Client: Which surface of the target does the binder cover? The target is a nucleotidyltransferase family protein from Candidatus Saccharibacteria, possibly a single domain of it, and the binder is a nanobody.

Target sequence: MENREVLEVLKDFGRVYIVGSFAVYKALCIDSVQNNDIDIVVETNIAVSKIRKRLEDLGGTFVENNNHKGFRINYHGQLFDIWRIKDTDAIFEQGFERKYRNITDLISSFGFNLYQVCICVEDGMILATPEFHKYSRTQQLELINHNLSNPEYMIDKALKINKNVVAKK

Starting nanobody: QVQLQESGGGLVQAGGSLRLSCAASAAISDFFSVGWYRQAPGKERAAAAAAKRSGSTYAADSVKGRFTISRDNAKNTVYLQMNSLKPEDTAVYYCAADSLYRPNADYWGQGTQVTVSS

In silico complex, binder last:
């Protein structure tokens, strides 16, 4: 259970939330298709370099920096994409003046309704916006916030996830 | 290693009922979810119903109002009460436990056949 070790170590730094496609599939009870990345945000003021070092000491292998001033790391064949809530890319793009102080602000800022969900690692609670709940009921993909940091990639990814959701509901 | 043992499958007439049981070798309260997936011939496996650690439940639109999931934490067992069964409910039903550590659920039972005759 190699992923457990990473998640447990991250709890030492603050509250840990799963976001992105992994959170979407888990919240909707959908077996994910080929998706190796687990997107994790940490609510902390501790330096990213300390988080990375702790995971490297655990046996993780640094892959690259990500667009959120965080990093990608490989741990026993699983890729993790890890950053701090306050560093999220939306701060540096067209929505850059917003500061994400908590998970509720972060998930509300995601562009597509489908993504406006997270899972708290500590207690397994699912936190979601009304727009995500609407997506869950209707499978109608809607762009809520238009300031996408990488529009072509993010649209393509959202359409692929929506196709998987529709096929499995 | 966690073991999941299903029971209660079989042949039933349309309109009938079945109760599936899934006994786990570990505490079911430790999982993000424990529930039932089903796979009909020629179809992809999909979630039918699941009990979440939070206390909430999931049910697919096709089974809402007919299937009820429940759990007994003291016995480490999850139950699926299946009422008003239809031929479309014919499938292999799998118990699955999910700890959030993998893209798919971590542990799976061997499956139990449910066949609903018209």
């Amino acid at each position: 259970m190699e992923n457990r070790e990473v998640l447990e170590v991250l709890k030492d730094f603050g509250r840990v939330y799963i976001v992105g496609s992994f959170a979407v599939y888990k919240a909707l009870c959908i077996d994910s298709v080929q998706n190796n990345d687990i997107d994790i945000v940490v609510e902390t003021n501790i330096a990213v370099s300390k988080i990375r070092k702790r995971l490297e000491d655990l046996g993780g292998t640094f892959v690259e920096n990500n667009n959120h001033k965080g990093f990608r790391i490989n741990y026993h064949g699983q890729l993790f994409d890890i950053w701090r809530i306050k560093d999220t890319d939306a701060i540096f793009e067209q929505g850059f003046e917003r500061k994400y102080r908590n998970i509720t602000d972060l998930i509300s800022s995601f562009g597509f309704n489908l993504y406006q969900v997270c899972i708290c690692v500590e207690d397994g609670m699912i936190l979601a916006t009304p727009e995500f709940h609407k997506y869950s009921r209707t499978q109608q993909l809607e762009l809520i916030n238009h300031n996408l940091s990488n529009p072509e990639y993010m649209i393509d990814k959202a359409l692929k996830i929506n196709k998987n959701v529709v096929a499995k509901k | 290693q966690v073991q999941l043992q299903e029971s209660g499958g079989g042949l039933v007439q349309a309109g009938g009922s079945l109760r599936l049981s899934c006994a786990a070798s570990a505490a079911i309260s430790d999982f993000f979810s424990v529930g039932w997936y089903r796979q009909a011939p020629g179809k992809e496996r999909a979630a039918a119903a699941a009990a979440k650690r939070s206390g909430s439940t999931y049910a697919a639109d096709s089974v809402k109002g007919r299937f009820t999931i429940s759990r007994d934490n003291a016995k480490n067992t999850v139950y699926l009460q299946m009422n008003s069964l239809k031929p479309e409910d014919t499938a292999v039903y799998y118990c699955a436990a999910d700890s959030l550590y993998r893209p798919n659920a971590d542990y799976w039972g061997q499956g139990t056949q449910v066949t609903v005759s018209s």

Consultant: It covers the target's N-terminal residues, the helix carrying Phe22 and Lys26, the following loop with Cys29 and Asp31, and a neighboring patch from Ile119 to Ile126. Numbering runs sequentially along each chain, without an antibody scheme. The structures and every change in binding come from computation, and no measurement confirms them.

Client: What does p.Phe32Asn do in the nanobody's CDR1?

Consultant: It gives a large predicted loss against the starting design. Phe32 rests against the target's Lys26, Ile119, Gly124 and Ile126, and with asparagine the model finds no reliable binding arrangement. A small polar amide probably cannot replace a ring on this largely nonpolar patch.

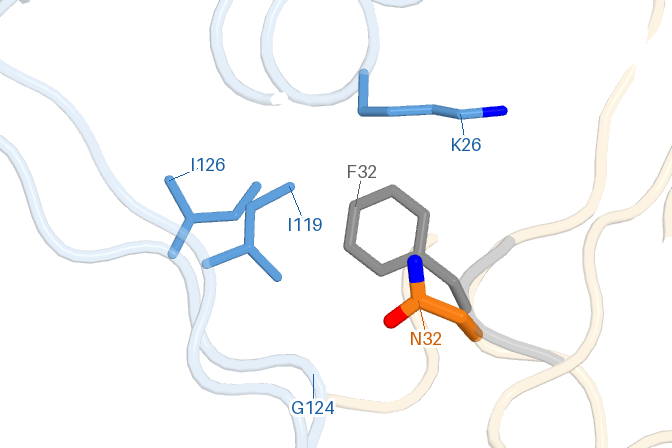
Close-up of p.Phe32Asn overlaid on the earlier pose, with the old side chain gray, the new one orange, and target residues Lys26, Ile119, Gly124 and Ile126 blue. In every panel, a dashed line is a polar contact in that particular model; the text counts only contacts that most of the models share.

Client: And p.Phe32Glu at the same position?

Consultant: This is also computed to be strongly unfavorable, and the complex becomes uncertain. Glutamate might in principle pair with the target's Lys26, but it would put a charge beside two isoleucines. Both results suggest that this spot needs hydrophobic bulk, so Phe32 stays.

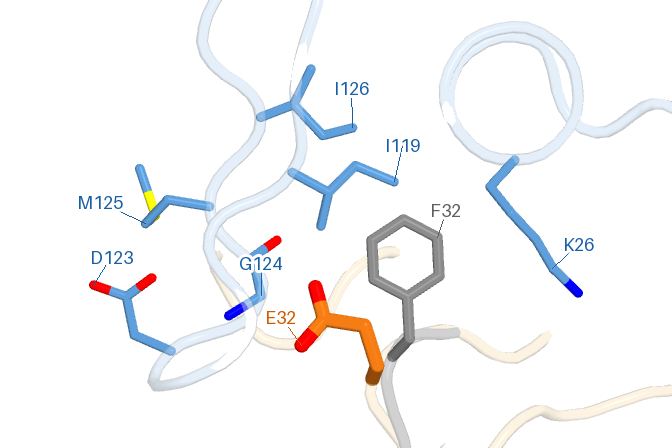
The p.Phe32Glu substitution laid onto the earlier pose, near target Lys26, Ile119 and Ile126.

Client: How does p.Tyr58Phe + p.Tyr101Ile compare?

Consultant: It ranks far worse, with no dependable pose. In the starting design, Tyr58 in CDR2 touches the target's Cys29. Tyr101 in CDR3 lies against the target's Asn3, Arg4 and Leu7, and its backbone hydrogen-bonds to Asn3. One substitution removes a hydroxyl and the other a whole aromatic ring, but because they come together, neither can be singled out.

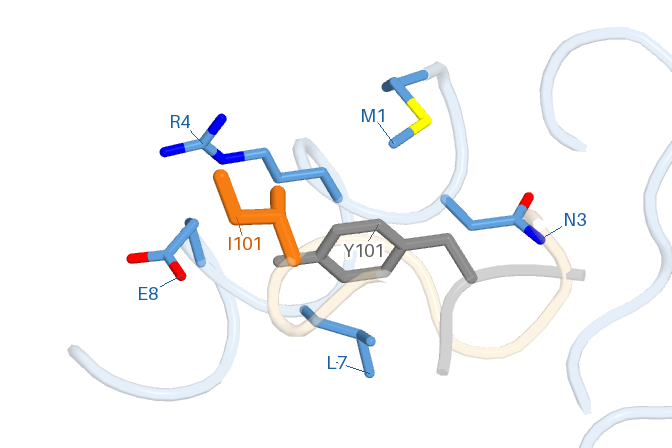
The p.Tyr101Ile substitution placed on the earlier pose beside target Asn3, Arg4 and Leu7.

Client: What about p.Arg102Asp in CDR3?

Consultant: Predicted affinity decreases sharply, and the nanobody has no convincing placement. Arg102 hydrogen-bonds to the target's Lys26 through its backbone, which aspartate could also do, so that contact does not explain the result. Perhaps a short acidic side chain is a poor fit where a long basic one sits.

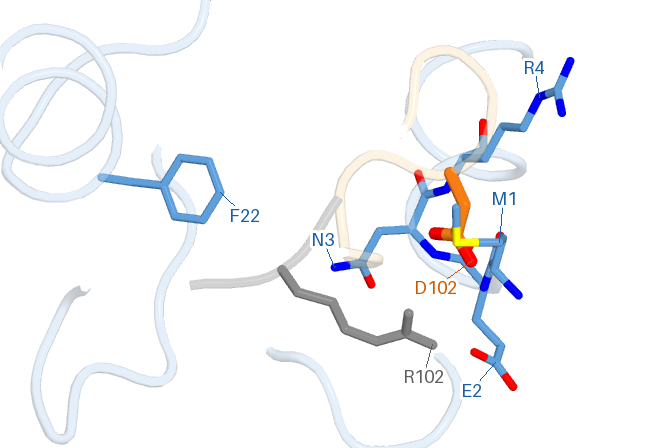
An overlay of p.Arg102Asp on the earlier pose, with target Met1, Glu2, Asn3, Arg4 and Phe22.

Client: How does p.Ser54Asp + p.Arg102Lys fare?

Consultant: The pair is a predicted gain. In CDR2, Asp54 keeps the serine's contact with the target's Met125 and adds a hydrogen bond to the backbone of Ile126. Lys102 preserves the positive charge and the backbone bond to the target's Lys26, and now touches Met1.

Elsewhere, the nanobody's Arg45 loses its salt bridge to Asp31, and its Lys52 loses a hydrogen bond to the Lys26 backbone. The new contacts may outweigh these, though the credit cannot be divided between the substitutions. Both carry forward in the best design so far.

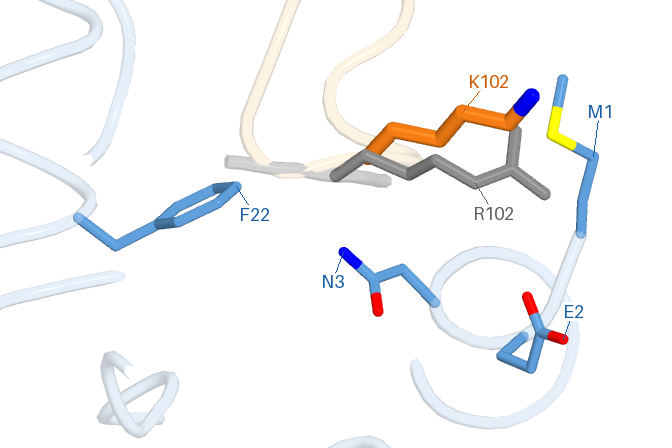
Close-up of p.Arg102Lys with target Met1, Glu2, Asn3 and Phe22.

Client: On that design, what does p.Lys52Phe do?

Consultant: The candidate is much less likely to bind, by the model. Lys52 in CDR2 hydrogen-bonds to the backbone of the target's Ala27 and leans on Ile126. Phenylalanine cannot make that bond, though it could suit an isoleucine neighbor. With no trustworthy pose, the cause remains unclear.

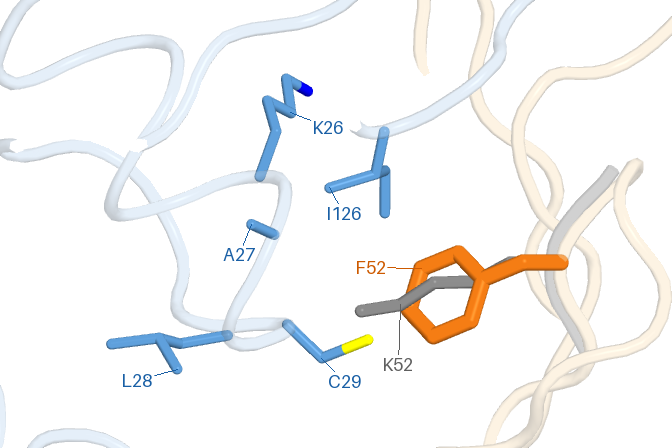
The p.Lys52Phe substitution superimposed on the earlier pose, among target Lys26, Ala27, Cys29 and Ile126.

Client: What happens with p.Leu100Asn in CDR3?

Consultant: It is computed to be highly unfavorable. Leu100 nestles against the target's Ile18, Lys26 and Ile119, whereas the asparagine candidate settles into no clear arrangement. The side chains are similar in size, so the likely problem is a polar amide in a hydrophobic setting.

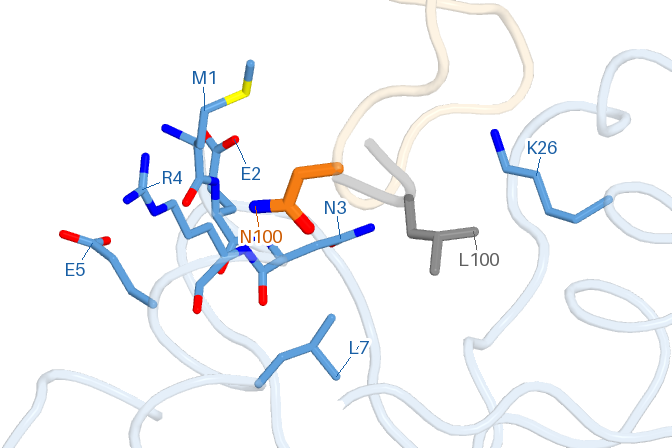
The p.Leu100Asn substitution laid onto the earlier pose, with target residues including Asn3, Leu7 and Lys26.

Client: And p.Asp54Tyr?

Consultant: That brings a large predicted loss, and the model cannot place the nanobody reliably. Asp54 fits against the target's Met125 while bonding to the Ile126 backbone. Serine and aspartate are both compact, so a tyrosine ring may be too big for this strand edge.

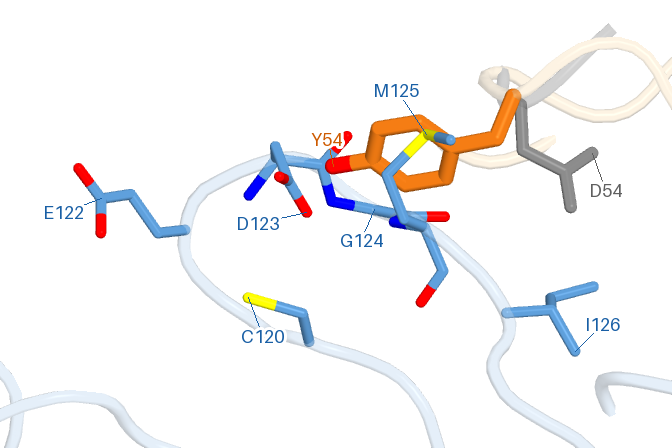
An overlay of p.Asp54Tyr on the earlier pose, near target Asp123, Gly124, Met125 and Ile126.

Client: What is the result for p.Tyr101Asn?

Consultant: Predicted affinity decreases steeply, with no well-defined complex. In the best design so far, Tyr101 lies along the target's Asn3 and Arg4 and makes a backbone hydrogen bond to Asn3. Asparagine has the same backbone, so the missing ring surface is the more plausible cause. That would also fit the earlier candidate containing Ile101.

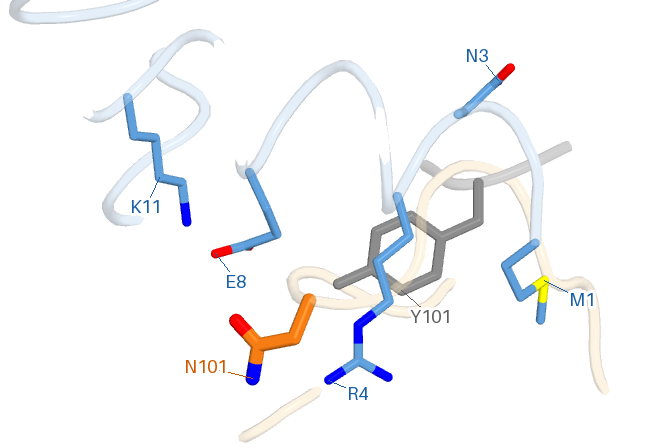
The p.Tyr101Asn substitution placed on the earlier pose beside target Asn3, Arg4 and Glu8.

Client: How about p.Asp54Asn?

Consultant: It ranks far worse, and its pose is unreliable. Asparagine is nearly the size of aspartate, but it is neutral and swaps an oxygen for a hydrogen-bond donor. That could upset the bond to the target's Ile126 backbone. Serine is neutral too and is tolerated, however, so charge alone is not the explanation.

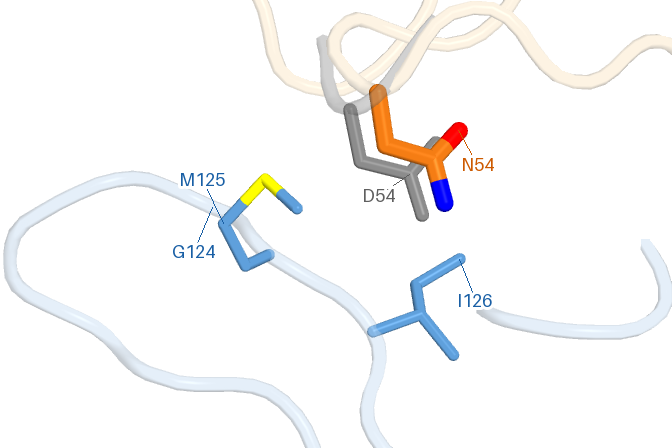
Close-up of p.Asp54Asn with target Gly124, Met125 and Ile126.

Client: What does p.Val34Ile + p.Asp54Ser give?

Consultant: Predicted affinity is essentially unchanged. Position 34 in CDR1 makes no lasting target contact with either side chain. Ser54 still touches the target's Met125 but gives up the bond to Ile126. Meanwhile, the nanobody's Phe32 regains contact with Gly124, and its Lys52 bonds again to the Lys26 backbone, which may compensate. Aspartate therefore seems dispensable, at least alongside Ile34. Neither substitution is carried forward.

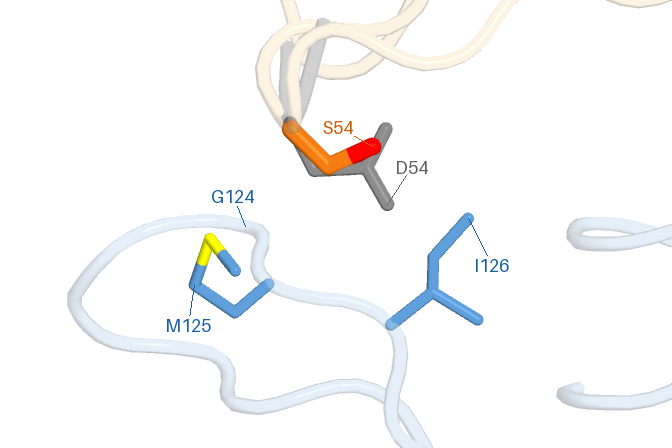
Close-up of p.Asp54Ser beside target Gly124, Met125 and Ile126.

Client: What about p.Asp98Ala in CDR3?

Consultant: By the model, this candidate is far less likely to bind. Asp98 sits against the target's Lys26 and forms a salt bridge with it. Alanine has no carboxylate, and no credible pose emerges. The lysine is surrounded by nanobody residues, so it probably needs a partner for its charge.

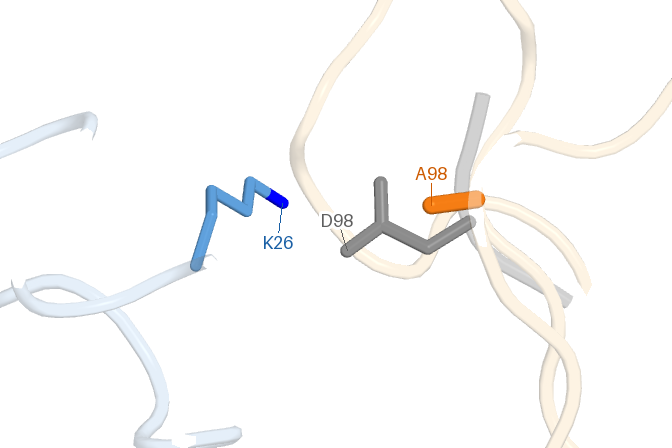
The p.Asp98Ala substitution superimposed on the earlier pose, facing target Lys26.

Client: And p.Asn104Gly, further along that loop?

Consultant: Predicted affinity increases. Asn104 touches the target's Asp31, whereas Gly104 makes a backbone hydrogen bond to Lys26. The nanobody's framework also engages more closely: Tyr37 meets Asp31, while Arg45 recovers its salt bridge to Asp31 and bonds through its backbone to Lys168. Removing the side chain plausibly lets the loop settle and frees Asp31 for these partners. Gly104 joins Asp54 and Lys102 in the best design so far.

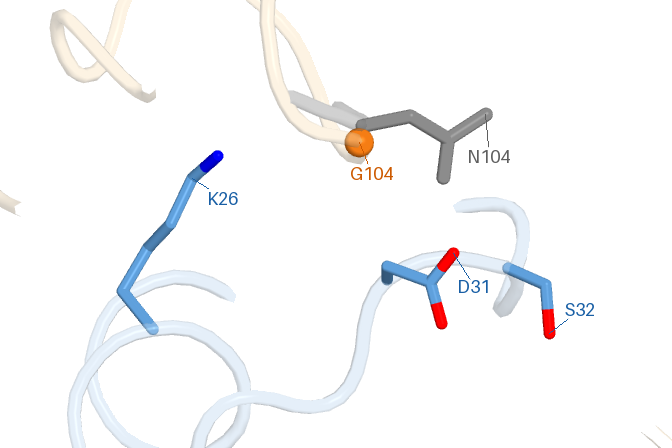
Close-up of p.Asn104Gly with target Lys26, Asp31 and Ser32.

Client: What does p.Gly104Leu do from there?

Consultant: It is a large predicted loss. Leu104 touches the target's Asp31, as asparagine does, and the backbone bond to Lys26 disappears. The nanobody also loses the bonds from Arg45 to Lys168 and from Asp54 to Ile126, along with the contact between Pro103 and Phe22. A new bond from its Arg53 to the Asp123 backbone apparently does not compensate. A bulky, nonpolar side chain next to an acid seems to disturb the wider interface, so glycine stays.

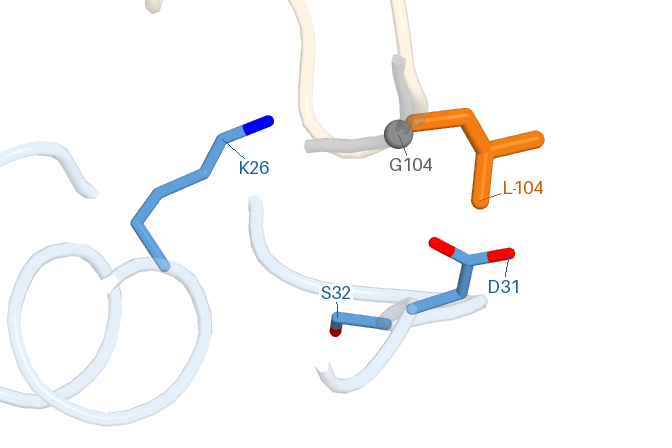
Close-up of p.Gly104Leu near target Lys26, Asp31 and Ser32.

Client: With Gly104 present, how does p.Asp54Asn fare?

Consultant: It is again computed to be strongly unfavorable. Asn54 only grazes the target's Gly124, Met125 and Ile126, without the aspartate's hydrogen bond, although the nanobody's Phe32 gains contact with Gly124. Serine also lacks that bond yet stays against Met125, so the amide may simply fit this spot poorly.

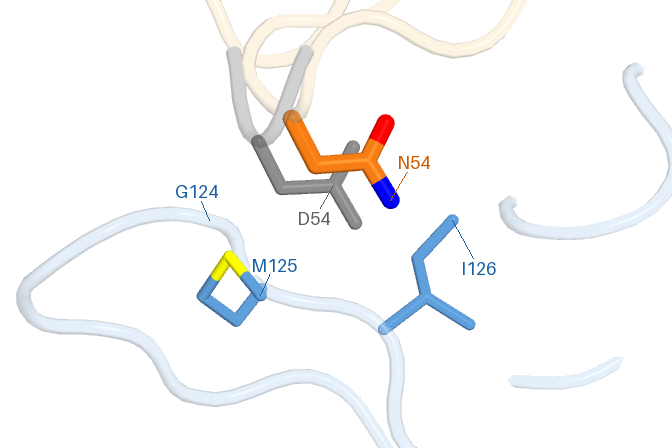
The p.Asp54Asn substitution in the Gly104 design, beside target Gly124, Met125 and Ile126.

Client: And p.Lys52Phe with Gly104 present?

Consultant: This candidate ranks far better and becomes the best design so far. Lys52 here bonds to the backbones of the target's Lys26 and Ala27 and touches Ile126. Phe52 trades those bonds for contacts with Ala27 and Cys29 while staying against Ile126, a nonpolar cluster that should suit a ring.

The earlier, unfavorable Phe52 candidate differs only in having Asn104. Glycine may seat the nanobody in a way that accommodates the ring, but the contacts do not establish how.

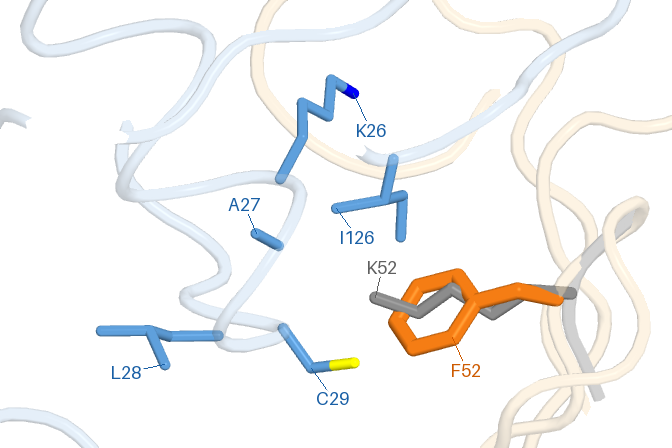
Close-up of p.Lys52Phe in the Gly104 design, with target Lys26, Ala27, Cys29 and Ile126.

Client: Which design is best overall?

Consultant: The one carrying p.Lys52Phe + p.Ser54Asp + p.Arg102Lys + p.Asn104Gly. It ranks far better than the start, and its interface is predicted with confidence.

Final nanobody: QVQLQESGGGLVQAGGSLRLSCAASAAISDFFSVGWYRQAPGKERAAAAAAFRDGSTYAADSVKGRFTISRDNAKNTVYLQMNSLKPEDTAVYYCAADSLYKPGADYWGQGTQVTVSS

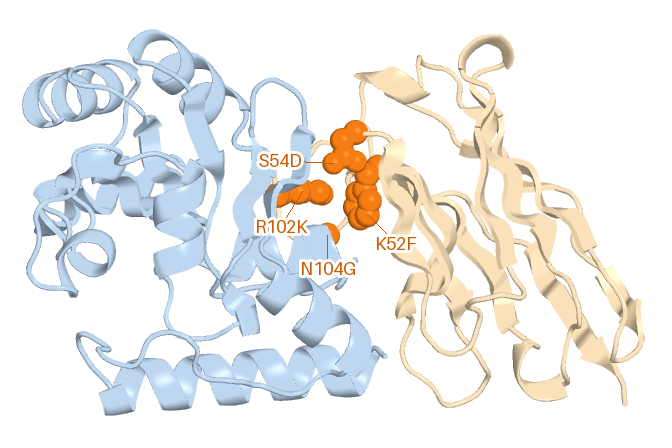
The whole final complex, with the target pale blue, the nanobody pale orange and the side chains that differ from the start as orange spheres.

Client: What does this target want from a binder?

Consultant: The predictions favor building around the target's Lys26. The nanobody's Asp98 pairs with its charge, the backbones of Lys102 and Gly104 hydrogen-bond to it, and hydrophobic Phe32 and Leu100 flank it while covering the target's Ile119. They also favor the nanobody's Tyr101 along the target's N-terminal residues, a long basic side chain at 102, and aspartate or serine at 54 against the target's Met125.

Glycine at the nanobody's position 104 appears to let framework Tyr37 and Arg45 reach the target's Asp31. Phenylalanine at 52, against the target's Ala27, Cys29 and Ile126, is favored only with that glycine present.

On the nanobody, the predictions argue against polar replacements at 32 and 100, removing the acid at 98 or the ring at 101, aspartate at 102, asparagine or tyrosine at 54, and a bulky side chain at 104.